Target, a thioesterase from *Mycobacterium ahvazicum*: MNVVHYLDFGSDAADALVRRIGVDETYRAKRRLGLFTAEHHLRYYSELIKDDTVDVYARVLQRSAKVVHLMSFTVDRHRQRLSGTLEIVLVHVDLVRRRPEAIPADIAAGLDEHIGSSSRLGWVAPICGAMGVRP

Starting binder, an antibody Fv with heavy and light variable domains: VH: QVQLVQSGAELKKPGSSVKVSCKASGYFDIQDKINWVKQAPGQGLEWIGRIFPVIGLAHYNQDFKDKATLTVDKSTNTAYMELSSLRSEDTAVYYCARSEETPFEDWGQGTLVTVSS VL: DIQMTQSPSTLSASVGDRVTITCKASENIRKYLSWYQQKPGKAPKLLIYGASTLQTGVPSRFSGSGSGTDFTLTISSLQPDDFATYYCGQHYLNPTTFGQGTKVEVK

Predicted complex (target, then binder):
């Protein structure tokens, strides 16, 4: 499997998660706001076997007023092995002004709920250490 | 050979909860998984779920997704299973079992949870 | 969910007998099949994984065969230590599922 498929799997899972929180086509059309990818970091842990099925999961790691830090996990379904991780930084943007814009309270609450769920697992995500939200 | 040591037997009332621990003798690797298995008295084995301790990813049997919660404390190399809203049919021995390449390679000694009024 | 069906449920045998236990999956699980031994009051013990690979420390009288849907555990010459309950289990798909067990008891 080539690197483009890993990026597609990870990006699609992250997009699905933010859409479930409320950042979807209607959000863009009516509120004129969006999330744009600023950074990716892809890590490979094991090679996927040809024709194997993968499962992809996404989690919100943290956020600031304008930035969301996520990670997606690609897992080989039958072997139950971690194939790769995609670390993602998204910037919240005003589509009219084309500038970073604060995340609205409703979206922030949804993100914070996902952050709370992840932190209760008692684990530390395998982040690269060079990206994320800044103080 | 990884040793898994589970917490002791529990006697619980219906409606309460219980948290069973499973401590590993060594550090978890990123590919390690801890499975949880139920065995009701005189019955076979039923898979509850599995967690990747390092990345915190958990998978649940649909029959247990509203019953069991799997967590890990990486600093103590301990996996946990919490059972909520206990009922008499939750009375069983509960096992943790480690998988990496070889499925269910190492098993804990089991924890008897008894639910009685 | 993949159902695992073992036969027989109970088997009476004597020391020295050849014992055969079968396990059938409701759909193709390739070779993602393992066999476990459990004695009363003890945790299960892995005997065979990948349908036919013997786990380290398991006596060579145990063997496994099959792929797809039909699997067999064989004990070539039953020993006193082998009276126990045996389970098959698949890990091809979530949820992982087990056969209902086969109790091998003294004739």
């Amino acid at each position: 499997m080539n690197v483009v498929h890993y990026l597609d799997f990870g990006s699609d899972a992250a997009d699905a998660l933010v859409r479930r929180i409320g950042v979807d086509e209607t959000y863009r059309a009516k509120r004129r706001l969006g999330l744009f990818t600023a950074e990716h970091h892809l890590r490979y842990y094991s090679e996927l076997i040809k024709d194997d099925t993968v499962d992809v999961y996404a989690r919100v790691l943290q956020r600031s007023a304008k930035v969301v830090h996520l990670m997606s996990f690609t897992v080989d379904r039958h072997r139950q092995r971690l194939s790769g991780t995609l670390e993602i930084v998204l910037v919240h943007v005003d589509l009219v002004r084309r500038r970073p814009e604060a995340i609205p309270a409703d979206i922030a609450a949804g993100l914070d709920e996902h952050i709370g769920s992840s932190s209760r697992l008692g684990w530390v995500a395998p982040i690269c250490g060079a990206m994320g939200v800044r103080p | 050979q990884v040793q898994l040591v589970q917490s002791g037997a529990e006697l619980k009332k219906p409606g309460s909860s219980v948290k069973v621990s499973c401590k590993a003798s060594g550090y978890f690797d990123i590919q390690d998984k801890i499975n949880w298995v139920k065995q009701a008295p005189g019955q076979g084995l039923e898979w509850i779920g599995r967690i990747f301790p390092v990345i915190g990813l958990a998978h649940y049997n649909q029959d247990f997704k509203d019953k069991a919660t799997l967590t890990v404390d990486k600093s103590t190399n301990t996996a946990y299973m919490e059972l909520s809203s206990l009922r008499s049919e939750d009375t069983a021995v509960y096992y943790c079992a480690r998988s990496e390449e070889t499925p269910f390679e190492d098993w804990g000694q089991g924890t008897l949870v008894t639910v009685s009024s | 969910d993949i159902q695992m069906t073992q036969s027989p449920s109970t088997l009476s045998a004597s020391v020295g007998d050849r014992v055969t236990i079968t396990c059938k999956a409701s759909e193709n699980i390739r070779k993602y099949l393992s066999w476990y031994q459990q004695k009363p009051g003890k945790a299960p013990k892995l005997l065979i994984y990948g349908a036919s690979t013997l786990q380290t420390g398991v006596p060579s009288r145990f063997s496994g065969s099959g792929s797809g849907t039909d699997f067999t555990l064989t004990i070539s010459s039953l020993q006193p230590d082998d009276f126990a309950t045996y389970y098959c289990g698949q890990h091809y798909l979530n949820p992982t599922t087990f056969g209902q067990g086969t109790k091998v008891e003294v004739k």

Residues are numbered sequentially along each chain. Every structure and every outcome below was computed, and none was measured.

A thioesterase cleaves thioester bonds. The target site combined strand residues (Tyr57, Arg59, Phe73, Val75, Gln80, Arg81, Leu82) with the helix residue Leu121 and loop residues including Tyr45, Asp52, His78, Arg79 and Trp123. It was thus a mixture of greasy patches, polar groups and several arginines. In the starting model, heavy-chain CDR-H2 covered much of it: Ile55 lay on Phe73 and Leu82, Phe52 on Gln80, and His59 reached Tyr57. Heavy-chain Gln31 and Glu101 met Leu82 and Arg81, while light-chain Tyr32 and Tyr92 sat against His78.

## Step 1: heavy-chain position 56

The first replacement was G56I, in CDR-H2. Gly56 had no side chain to offer, but its backbone hydrogen-bonded to target Arg59. Swapping in G56I was predicted to leave a stronger binder, and it became the current lead. The backbone bond remained, and Ile56 now packed against Leu121 and Trp123, while light-chain Leu93 lost its packing on His78. The likely reason is that a nonpolar side chain filled space beside nonpolar target residues.

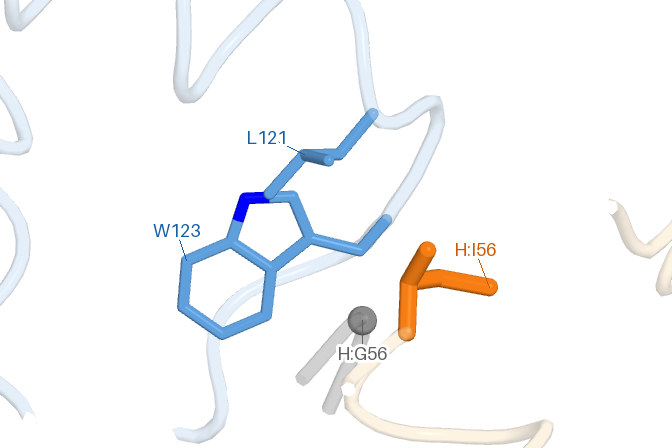
Heavy-chain G56I beside target Leu121 and Trp123, with the old side chain in gray, the new one in orange and the target in blue. Throughout, dashed lines are the polar contacts of just the one model drawn; the discussion ignores those that don't recur across predictions.

## Step 2: heavy-chain position 54

Next came V54E, also in CDR-H2. Val54 made only marginal contact with target Trp123. The replacement was judged probably a worse binder, so the current lead stayed. Glu54 touched Trp123 just as lightly. The contacts do not account for the loss, though a charge placed near an aromatic residue without a partner may have carried a cost.

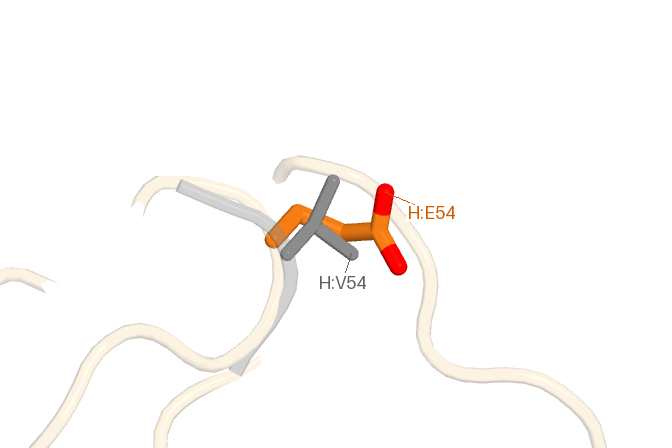
Heavy-chain V54E, with no target residue close enough to be drawn.

## Step 3: light-chain position 94

N94D changed a CDR-L3 residue whose side chain only brushed target Gln80. With this replacement, affinity was predicted to stay about where it was, and the current lead was kept. Asp94 remained at the fringe of Gln80, and neighboring Leu93 packed on His78 again. A side chain with so little contact probably had little influence, even with a new negative charge.

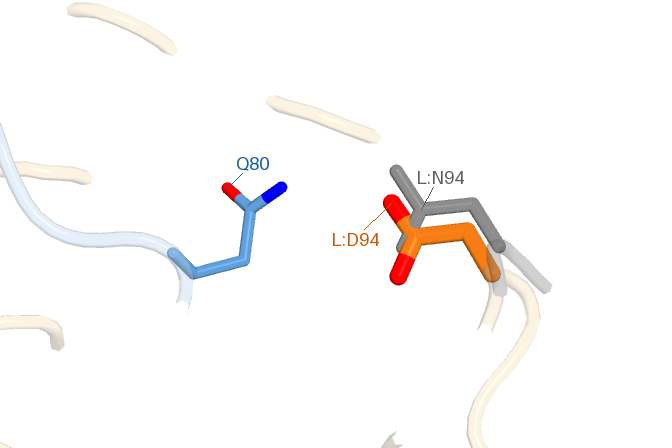
Light-chain N94D near target Gln80.

## Step 4: heavy-chain position 52

F52Y added a hydroxyl to the CDR-H2 ring that packed on target Gln80. Against the target, the variant was predicted to perform worse than the current lead, which therefore stood. The Tyr52 side chain hydrogen-bonded to the backbone of Gln80, but the earlier packing was no longer registered; Leu93 regained His78. The new polar contact apparently did not repay what the plain nonpolar ring had supplied.

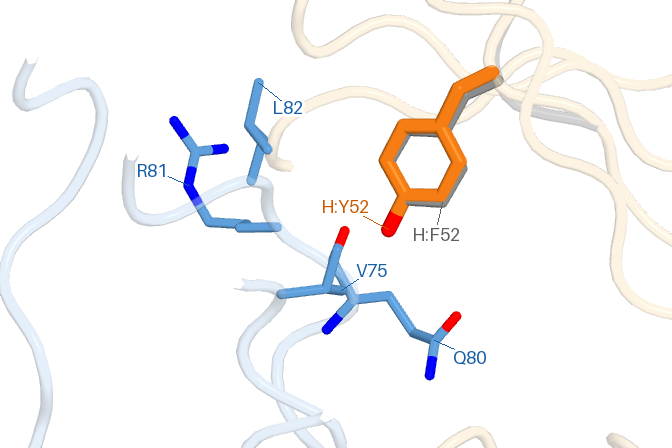
Heavy-chain F52Y near target Val75, Gln80, Arg81 and Leu82.

## Step 5: heavy-chain position 53

P53T altered the CDR-H2 residue next to Phe52. Pro53 had no lasting contact with the target. The modeled complex suggested that P53T tightened binding, and the variant became the current lead, now carrying Ile56 and Thr53. Thr53 itself still made no steady contact, but Phe52 now packed on Val75 and Arg81 as well as Gln80. The benefit may therefore have been indirect, through the neighboring ring, though the model does not prove it.

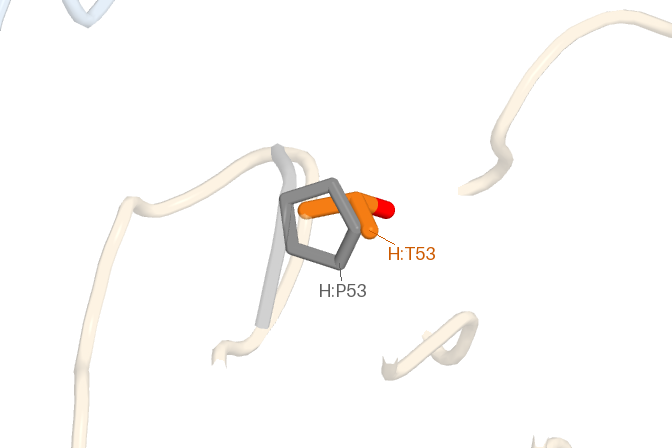
Heavy-chain P53T, with no target residue close enough to be drawn.

## Step 6: heavy-chain position 52 again

F52R replaced the ring that now lay across target Val75, Gln80 and Arg81. The variant's predicted affinity decreased by a large margin, and the current lead was retained. Arg52 kept contact with Val75 and hydrogen-bonded to both the backbone and side chain of Gln80, while Ile55 exchanged Leu82 for Trp123. As with Tyr52, added hydrogen bonds did not compensate; here a positive charge had also replaced a nonpolar ring in a region containing Arg81.

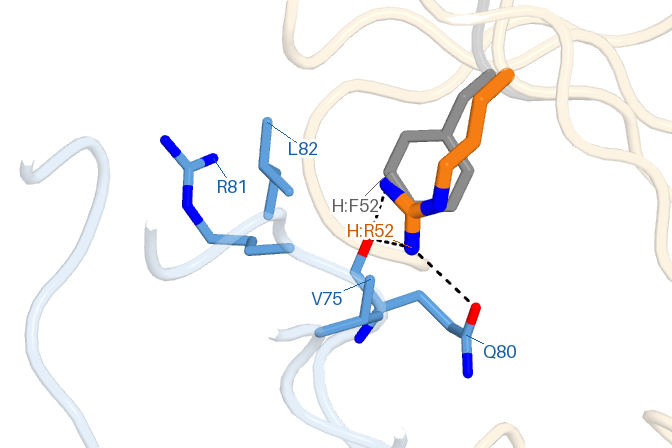
Heavy-chain F52R near target Val75, Gln80, Arg81 and Leu82.

## Step 7: heavy-chain position 56 again

I56G removed the side chain introduced in the first step, this time with Thr53 present. Ile56 had packed on target Leu121 and Trp123 while its backbone bonded to Arg59. Swapping in I56G was predicted to leave a weaker binder, so the current lead kept its isoleucine. The backbone bond survived, but the packing vanished. Ile30 gained Pro126, Ile55 gained Trp123, Val54 formed a backbone bond with Val124, and Phe52 lost Val75. These gains evidently did not replace the missing nonpolar side chain.

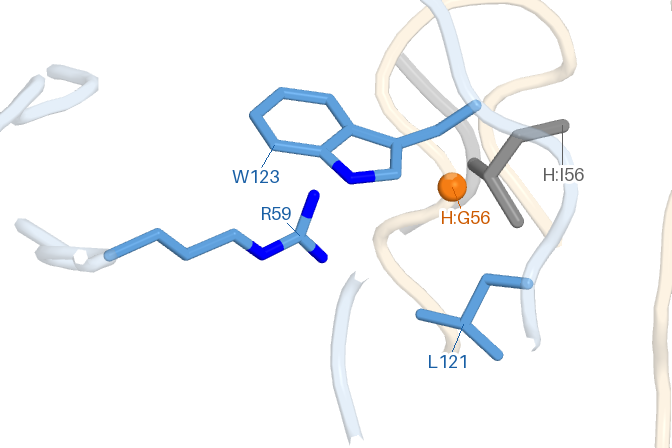
Heavy-chain I56G near target Arg59, Leu121 and Trp123.

## Step 8: light-chain position 93

L93I swapped one branched nonpolar residue for another in CDR-L3. Leu93 had touched target Arg77 and His78 only lightly. The replacement was judged probably neutral, and the current lead did not change. Ile93 still grazed His78, although light-chain Arg30 lost its salt bridge with Asp52. Similar size and polarity probably explain the small effect.

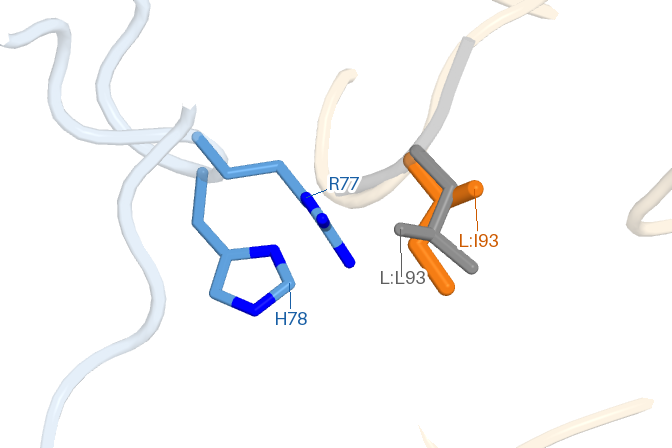
Light-chain L93I near target Arg77 and His78.

## Step 9: heavy-chain position 55

I55L exchanged isomers at the CDR-H2 residue that packed on target Phe73 and Leu82 and whose backbone bonded to Arg59. With this replacement, affinity was predicted to stay put, and the current lead remained. Leu55 kept those contacts and added Trp123; light-chain Tyr32 gained Arg79, while Phe52 lost Arg81. Either nonpolar side chain seemed to suit this greasy patch.

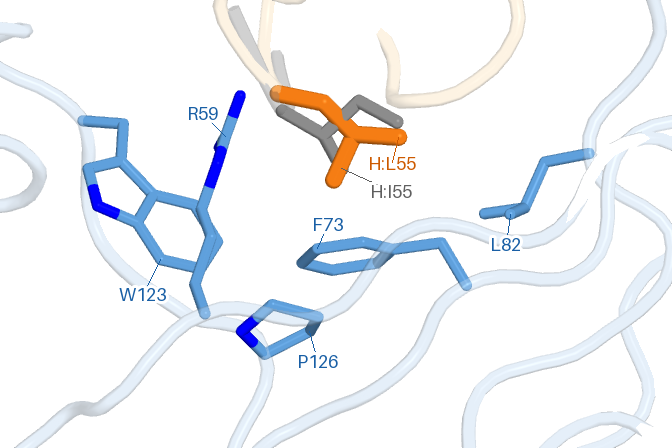
Heavy-chain I55L near target Arg59, Phe73, Leu82, Trp123 and Pro126.

## Step 10: light-chain position 94 again

N94S shortened the side chain at the edge of target Gln80. Against the target, the variant was predicted to perform on par with the current lead, which was kept. Ser94 had no steady contact, and heavy-chain Glu101 lost its salt bridge with Arg79. Like N94D, this result fits a peripheral position that tolerates change.

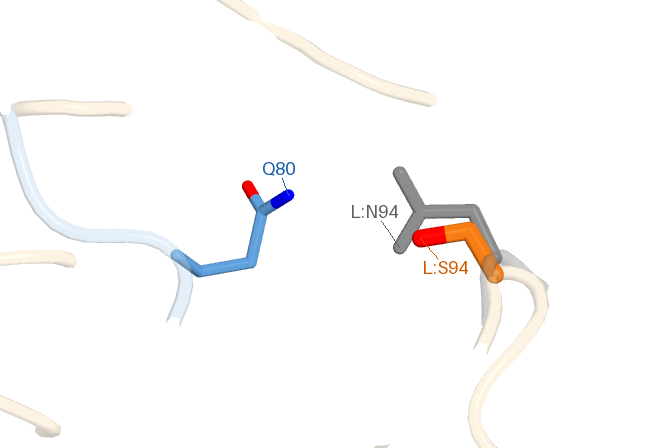
Light-chain N94S near target Gln80.

## Step 11: heavy-chain position 31

Q31K changed a CDR-H1 residue that packed on target Arg81 and Leu82 and whose side chain hydrogen-bonded to the Leu82 backbone. The modeled complex suggested that Q31K loosened binding greatly, and the current lead stood. Lys31 packed on Tyr45 instead. Ile30 gained Pro126, Phe52 gained Leu82 and Val54 gained a backbone bond to Val124, but Glu100 lost its backbone bond to Arg81 and Glu101 its salt bridge with Arg79. A positive charge was probably unwelcome near the target's arginines.

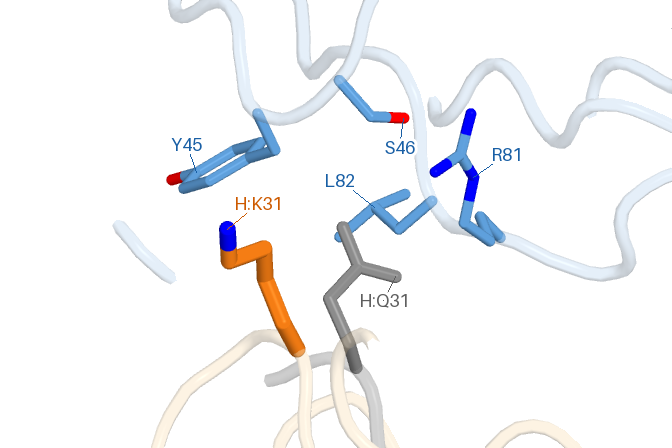
Heavy-chain Q31K near target Tyr45, Ser46, Arg81 and Leu82.

## Step 12: heavy-chain position 30

I30Y put an aromatic ring in CDR-H1 where Ile30 had packed on target Tyr45 and Leu82. The variant's predicted affinity was maintained, and the current lead was left unchanged. Tyr30 held both contacts and added Pro126. The larger side chain evidently fitted, but its extra contact brought no clear gain.

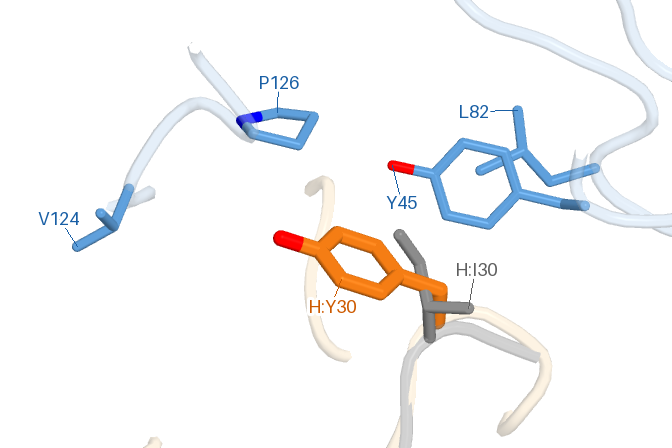
Heavy-chain I30Y near target Tyr45, Leu82, Val124 and Pro126.

## Step 13: heavy-chain position 100

E100Y replaced an acidic CDR-H3 residue whose backbone hydrogen-bonded to target Arg81. Swapping in E100Y was predicted to leave an equally good binder, so the current lead continued. The backbone bond persisted, though Glu101 lost its salt bridge with Arg79 and heavy-chain Lys33 came close to the like-charged Arg81. Since the backbone made the recorded contact, the identity of the side chain may have mattered little.

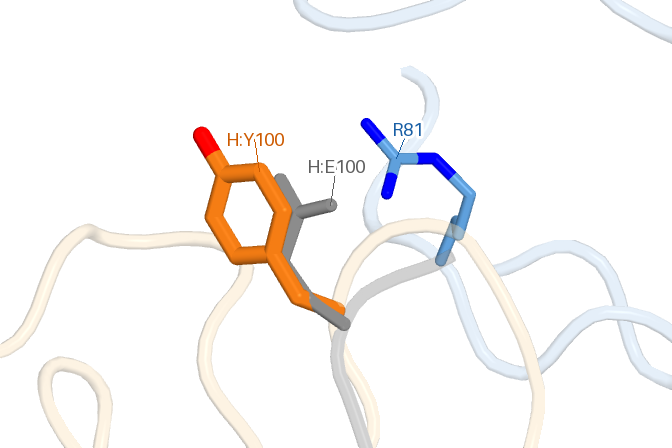
Heavy-chain E100Y near target Arg81.

## Step 14: light-chain position 92

Y92Q removed a CDR-L3 ring that packed on target His78, where the residue's backbone also hydrogen-bonded. The replacement was judged probably a worse binder, and the current lead was unchanged. Gln92 kept both contacts, while Ile30 gained Pro126 and Tyr32 gained Arg79. The contacts alone do not explain the decline; the loss of an aromatic surface against His78 is a plausible cause.

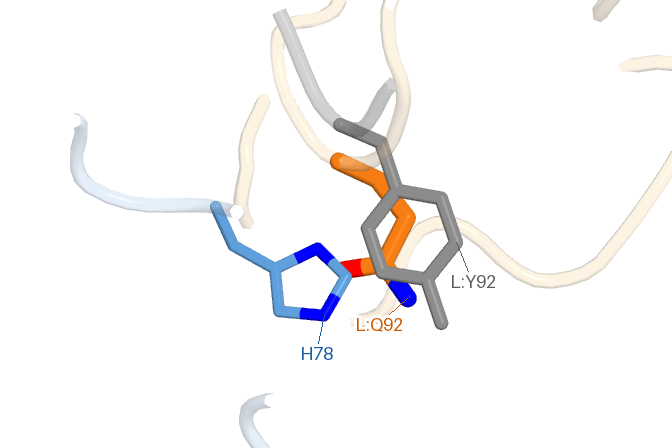
Light-chain Y92Q near target His78.

## What this target wants from a binder

The best design carried G56I and P53T, and was predicted to bind far better than the starting antibody: VH: QVQLVQSGAELKKPGSSVKVSCKASGYFDIQDKINWVKQAPGQGLEWIGRIFTVIILAHYNQDFKDKATLTVDKSTNTAYMELSSLRSEDTAVYYCARSEETPFEDWGQGTLVTVSS VL: DIQMTQSPSTLSASVGDRVTITCKASENIRKYLSWYQQKPGKAPKLLIYGASTLQTGVPSRFSGSGSGTDFTLTISSLQPDDFATYYCGQHYLNPTTFGQGTKVEVK

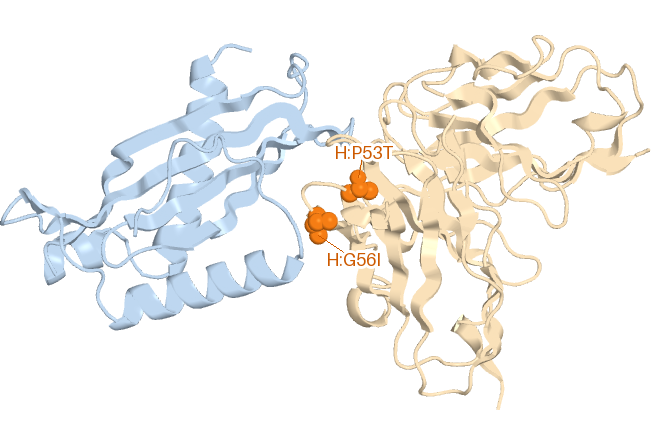
The whole final complex, with the target in pale blue, the binder in pale orange and the changed side chains as orange spheres.

The predictions favor a CDR-H2 that presents nonpolar side chains to the target. Position 56 wants isoleucine rather than glycine, facing Leu121 and Trp123; this held in both directions. Position 52 wants phenylalanine, since tyrosine and especially arginine fared worse despite their hydrogen bonds. Position 55 accepts isoleucine or leucine against Phe73 and Leu82. Threonine is favored over proline at position 53, perhaps through its effect on Phe52, and glutamate is best avoided at position 54.

Elsewhere, heavy-chain position 31 favors neutral, polar glutamine over lysine near Arg81, and light-chain position 92 favors tyrosine over glutamine against His78. Heavy-chain positions 30 and 100 and light-chain positions 93 and 94 tolerated the changes tried. Heavy-chain Arg50, His59 and Glu101 and light-chain Arg30 and Tyr32 also make modeled contacts, but they were never varied, so their importance remains untested.